The starting design is a 93-residue minibinder modelled against pyridoxamine 5'-phosphate oxidase from Planobispora. Structures and outcomes here are all computed, so each change in binding is a prediction rather than a measurement.

Target sequence: MTYSDGDPNGFLDEPHVGVLHAVARTGTLAVPVWYRRAADDISVITSLGSRKGRAISESGRFGLVVSTGYRYVSLEGPVVETRECDFARDLVPMAARYLGGDGGRYAALWRDAVGDDLRVFVMRPEHRYSADVTGEFAALGIRPLPLP

Starting design: SDIEVFPLSASDYPYDPNDEESKLEALEALAKAIKEIRKEAKKRGLKDVLIKLTDPDGNSLVVDPDSVHAVFLEMLRGGAGELISLANALYSS

The binder's first helix lies along the target's Arg105 to Val114, mixing hydrophobic packing with salt bridges. Two binder strands and the following loop meet the target's Ser47 to Arg54. The second helix covers target Pro32 and Trp34, and the third rests on a sheet surface formed by target Val19, Ala30 and Val65. Each trial mutates the template, the best design so far. Mutations are always in the binder, and target residues are identified as such.

Trial 1, Ile34→Val, ranks level with the template. Isoleucine in the first helix packs against target Ala113, which the shorter valine only grazes, and binder Ala31 loses contact with target Leu109. Close packing here seems dispensable.

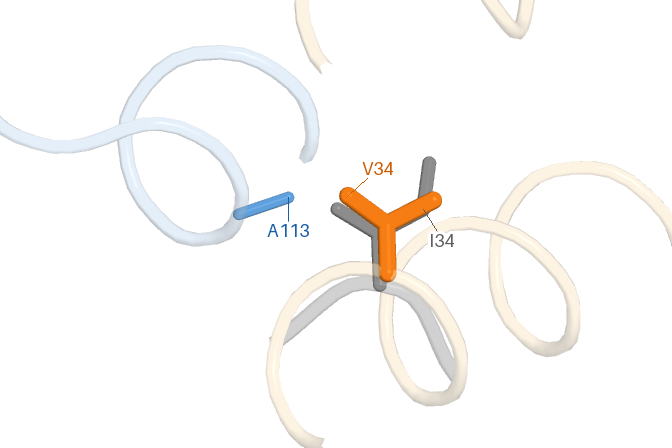
Ile34→Val beside target Ala113, with the old side chain gray, the new one orange and target residues blue. Each close-up shows one of several predicted models, with close polar atoms joined by dashes; the text follows the consensus of the predictions, so the two can differ.

In trial 2, Ala87→Gly is predicted to destabilize the complex. This third-helix alanine lightly touches target Val19 and Ala30, while glycine keeps no lasting contact. Elsewhere the binder's loop gains contacts, but its Leu27, Glu28 and Leu61 lose some. Removing the methyl group may leave a gap, and glycine's flexibility may also loosen the helix.

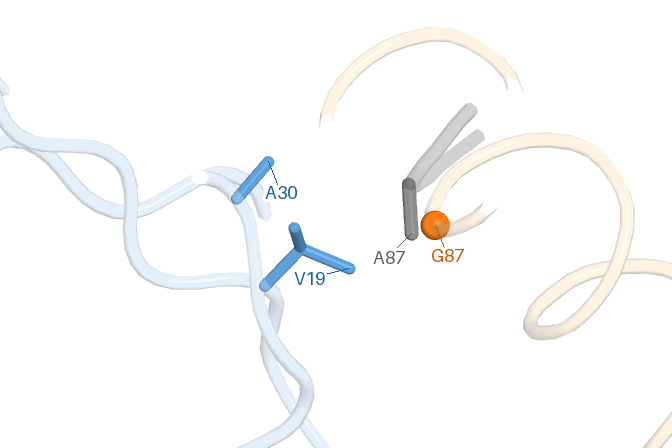
Ala87→Gly with target Val19 and Ala30.

His69→Pro, in trial 3, has no clear predicted effect. Proline packs against the same aromatic target residues as histidine: Trp34, Tyr106 and Trp110. The position lies near the start of the second helix, where proline is often tolerated, and histidine's polar atoms appear unnecessary.

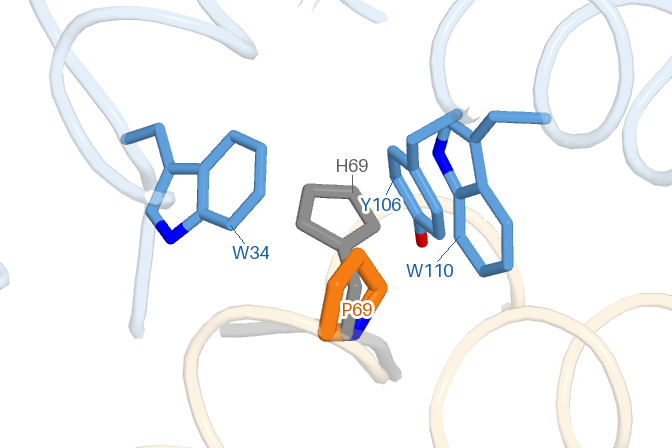
His69→Pro among target Trp34, Tyr106 and Trp110.

Trial 4 combines Leu50→Glu + Leu73→Ile + Leu86→Asn and scores about the same as the template. On the second strand, Glu50 adds a salt bridge to target Arg51, while binder Asp64 switches its bridge from that arginine to target Lys52. Ile73 keeps target Leu99 but loses Trp34, and Asn86 gives up leucine's packing on target Val19 and Val65. Gains and losses may cancel, or each may be small.

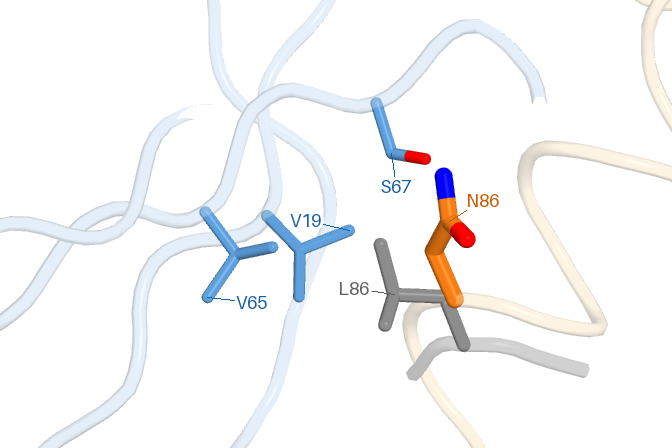
Leu86→Asn near target Val19, Val65 and Ser67.

With Ala70→Met in trial 5, the ranking holds steady. The larger second-helix side chain still meets target Val33 and Trp34 but no longer Pro32. The first helix gains contacts with target Tyr106 and loses others with Leu99, Arg105 and Leu109, suggesting that a small shift accommodates the bulk.

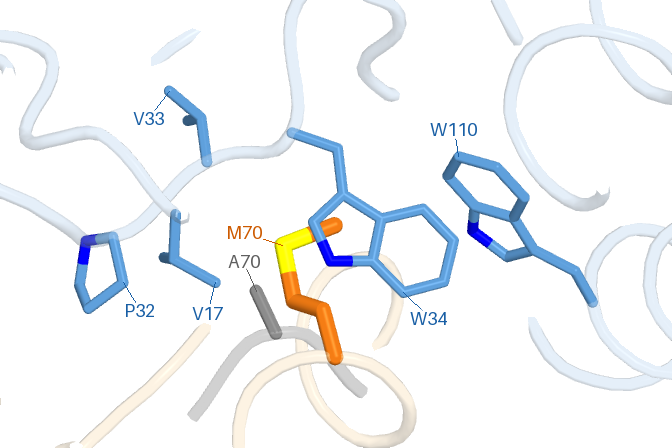
Ala70→Met with target Val17, Pro32, Val33, Trp34 and Trp110.

Trial 6, Val71→Ile, outperforms the template in silico and replaces it. Both side chains pack on target Pro32 from the second helix, so no new contact explains the gain. Isoleucine's extra carbon may cover the nonpolar proline ring more fully.

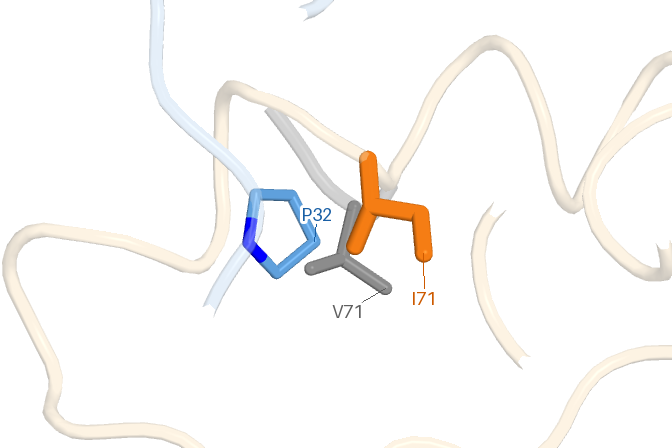
Val71→Ile against target Pro32.

For Leu27→Ile, trial 7, the predicted effect is neutral. Either isomer packs against target Leu99 and Tyr106, and a few added contacts elsewhere bring no net benefit. This first-helix site appears indifferent to where the side chain branches.

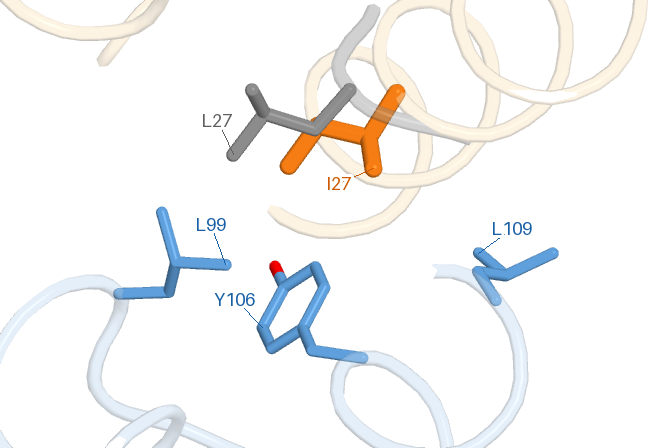
Leu27→Ile beside target Leu99, Tyr106 and Leu109.

Trial 8 introduces Asp48→Lys + Glu74→Ala + Gly79→Glu, which together are predicted to stabilize the complex and are carried forward. On the second strand, Lys48 trades a salt bridge with target Arg54 for a hydrogen bond to the backbone of target Gly49, and now sits near a like charge. Ala74 only brushes target Val17, where glutamate had packed, and binder Leu73 now reaches that valine. Position 79 has no steady target contact before or after. Removing a charge from a nonpolar surface could help, as could replacing a glycine in the third helix, but no single mutation can be credited.

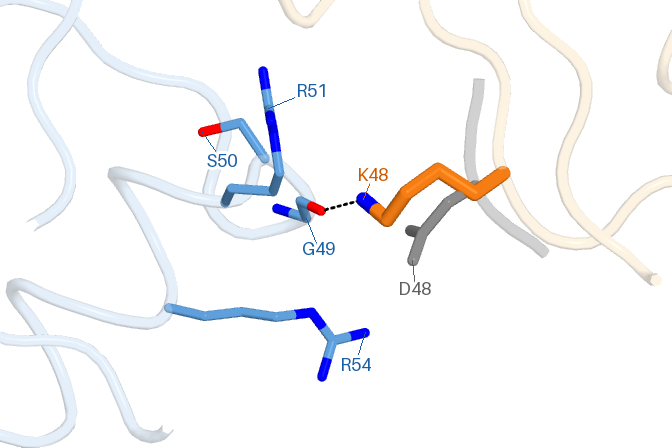
Asp48→Lys with target Gly49, Ser50, Arg51 and Arg54.

His69→Glu + Leu73→Val + Leu90→Ile, trial 9, is inferior by the score. Glu69 hydrogen-bonds to target Trp110 but loses Tyr106, and the shorter Val73 no longer reaches target Tyr98. Ile90 retains leucine's partners, target Val19, His21, Ala30 and Val65. A charge among aromatic rings may be costly, as may two β-branched residues in helices, though these effects cannot be separated.

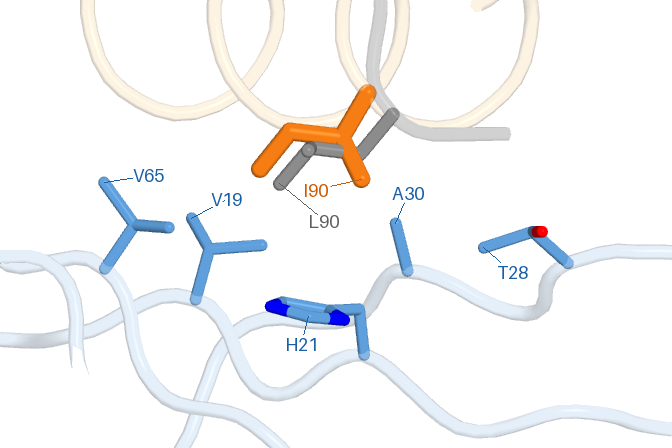
Leu90→Ile with target Val19, His21, Thr28, Ala30 and Val65.

Trial 10 makes Glu20→Asp + Glu28→Arg + Leu50→Phe and neither gains nor loses rank. Asp20 drops a faint contact with target Leu99, and Phe50 packs on target Arg51 as leucine did. Arg28 still lies against target Leu109 but replaces the salt bridge to target Arg105 with a like-charge pairing. That bridge may contribute little, perhaps because water screens charges at the surface.

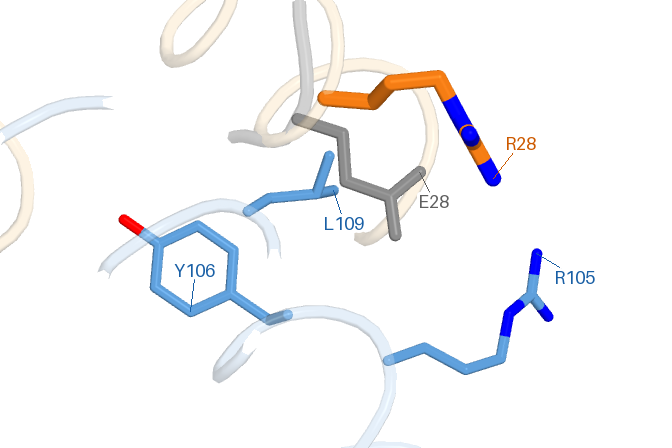
Glu28→Arg near target Arg105, Tyr106 and Leu109.

In trial 11, Arg38→Thr + Leu86→Val + Ala89→Gly leaves predicted binding essentially unchanged. In the first helix, Thr38 loses arginine's hydrogen bond to the backbone of target Ala113 and its packing on target Val114. Val86 preserves the packing on target Val19 and Val65, and position 89 stays clear of the target. New contacts from binder Glu82 to target Thr68 and Gly69 may offset the loss.

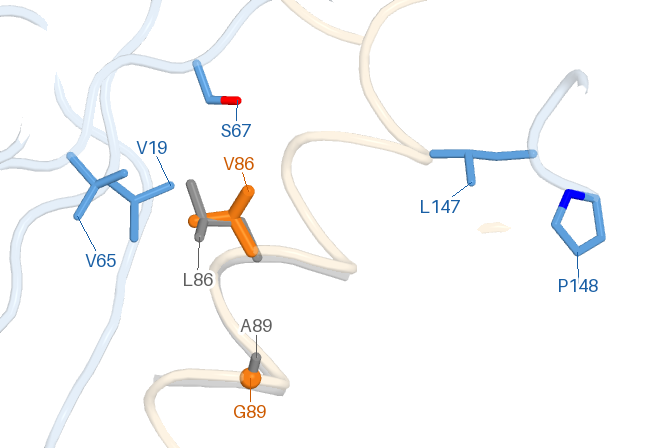
Leu86→Val + Ala89→Gly with target Val19, Val65, Ser67, Leu147 and Pro148.

His69→Met, trial 12, performs on a par with the template in silico. Methionine keeps target Trp34 and Trp110 but loses Tyr106, which binder Glu20 and Lys23 now contact. Like proline, it suggests that this aromatic patch accepts uncharged side chains of quite different shapes.

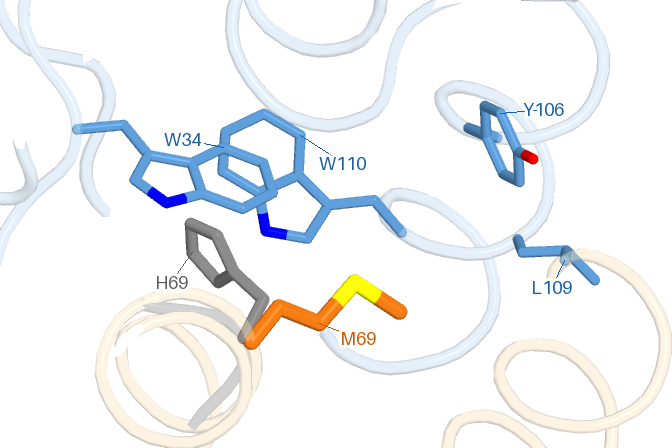
His69→Met among target Trp34, Tyr106, Leu109 and Trp110.

Trial 13 is Tyr91→Glu, and the predicted effect is positive, making this the new template. At the end of the third helix, tyrosine only skims target Thr28, Leu29 and Ala30. Glutamate packs against the latter two and hydrogen-bonds to the backbone of Ala30. A slimmer, flexible side chain probably fits this strand better, and a carboxylate suits an exposed backbone amide.

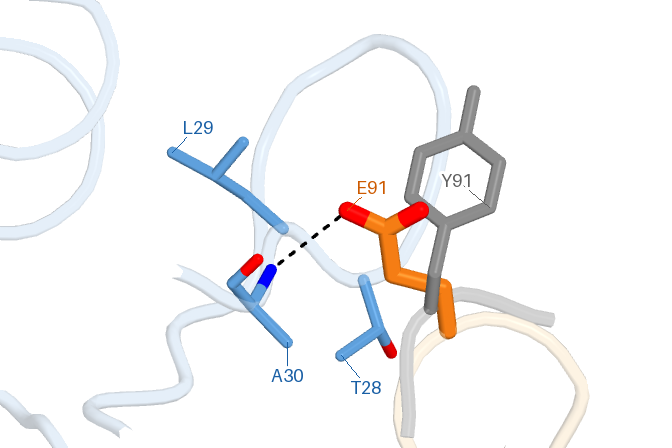
Tyr91→Glu beside target Thr28, Leu29 and Ala30.

Trial 14, Glu25→Ala + Glu28→Arg + Glu82→Met, ranks about even with the template. Ala25 loses a marginal contact with target Arg105, and Arg28 again forfeits its salt bridge to that residue. Met82 adds packing on target Ser67 and Thr68, and binder Lys35 forms a bridge to target Asp112. This second tolerated charge reversal supports the view that position 28 need not be acidic.

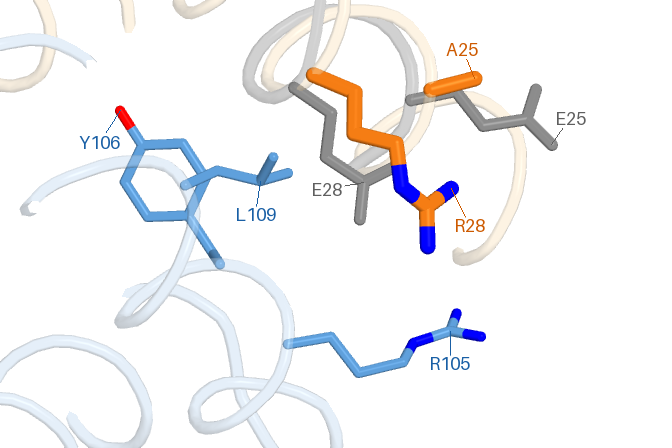
Glu25→Ala + Glu28→Arg near target Arg105, Tyr106 and Leu109.

Asp64→Glu + Ala74→Gly + Leu86→His underperforms in silico in trial 15. In the loop, Glu64 keeps its packing and its hydrogen bond to the backbone of target Arg51, but loses the salt bridge. Binder Lys48 and Val62 also lose their hydrogen bonds to the target backbone. Gly74 scarcely touches target Val17, and His86 gives up the packing on target Val19 and Val65. Asparagine lost that packing in trial 4 without an overall penalty, so the loss alone may not explain this result.

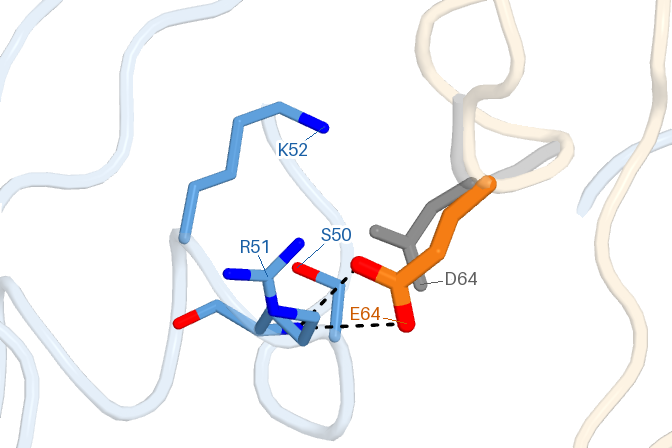
Asp64→Glu with target Ser50, Arg51 and Lys52.

Trial 16 takes Asp64→Glu alone, and it makes no appreciable difference to the score. The salt bridge to target Arg51 and the hydrogen bonds from binder Lys48 and Val62 disappear again. The previous setback therefore more likely came from glycine in the second helix, the bulky polar His86, or the combination of mutations.

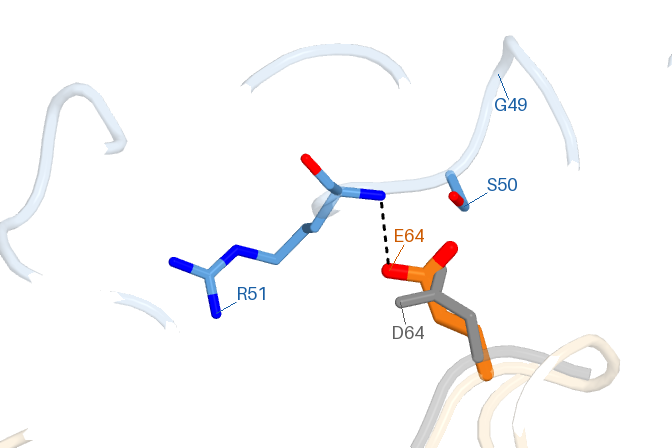
Asp64→Glu beside target Gly49, Ser50 and Arg51.

The best design is the template from trial 13, carrying Asp48→Lys + Val71→Ile + Glu74→Ala + Gly79→Glu + Tyr91→Glu. It ranks far better than the starting design, and its interface is predicted with confidence.

Final design: SDIEVFPLSASDYPYDPNDEESKLEALEALAKAIKEIRKEAKKRGLKKVLIKLTDPDGNSLVVDPDSVHAIFLAMLRGEAGELISLANALESS

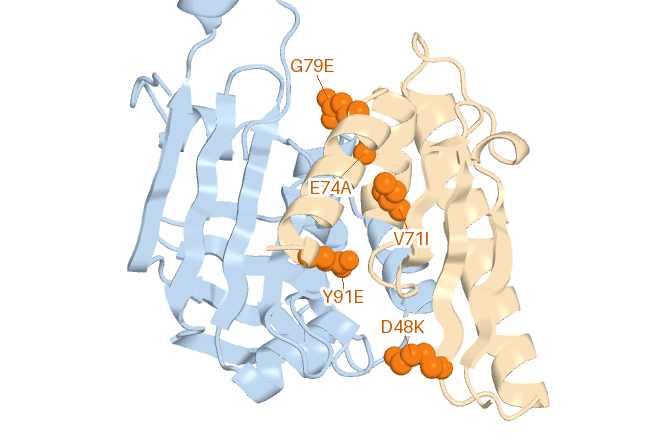
The final complex, with the target pale blue, the binder pale orange and the side chains that differ from the start shown as orange spheres.

Against this target, the predictions favor nonpolar packing from the second and third helices, finished by a hydrogen bond to the target backbone. The clearest preferences are isoleucine at binder position 71, over target Pro32, and glutamate at 91, against target Ala30. Uncharged side chains at 69 and leucine at 73 suit the aromatic patch around target Trp34, while Leu83, Leu86, Ala87 and Leu90 cover the sheet around target Val19. Lys48, Ala74 and Glu79 are supported only as a set.

In the first helix, leucine or isoleucine at 27 fits target Leu99 and Tyr106. Binder Asp66 and Ser67 supply polar partners for target Lys52 in the final model, though neither was varied. The salt bridges from binder positions 28, 48 and 64 appear negotiable. The predictions argue against glycine at 87 and, less firmly because they appeared only in combinations, against glutamate at 69, valine at 73, isoleucine at 90, glycine at 74 and histidine at 86.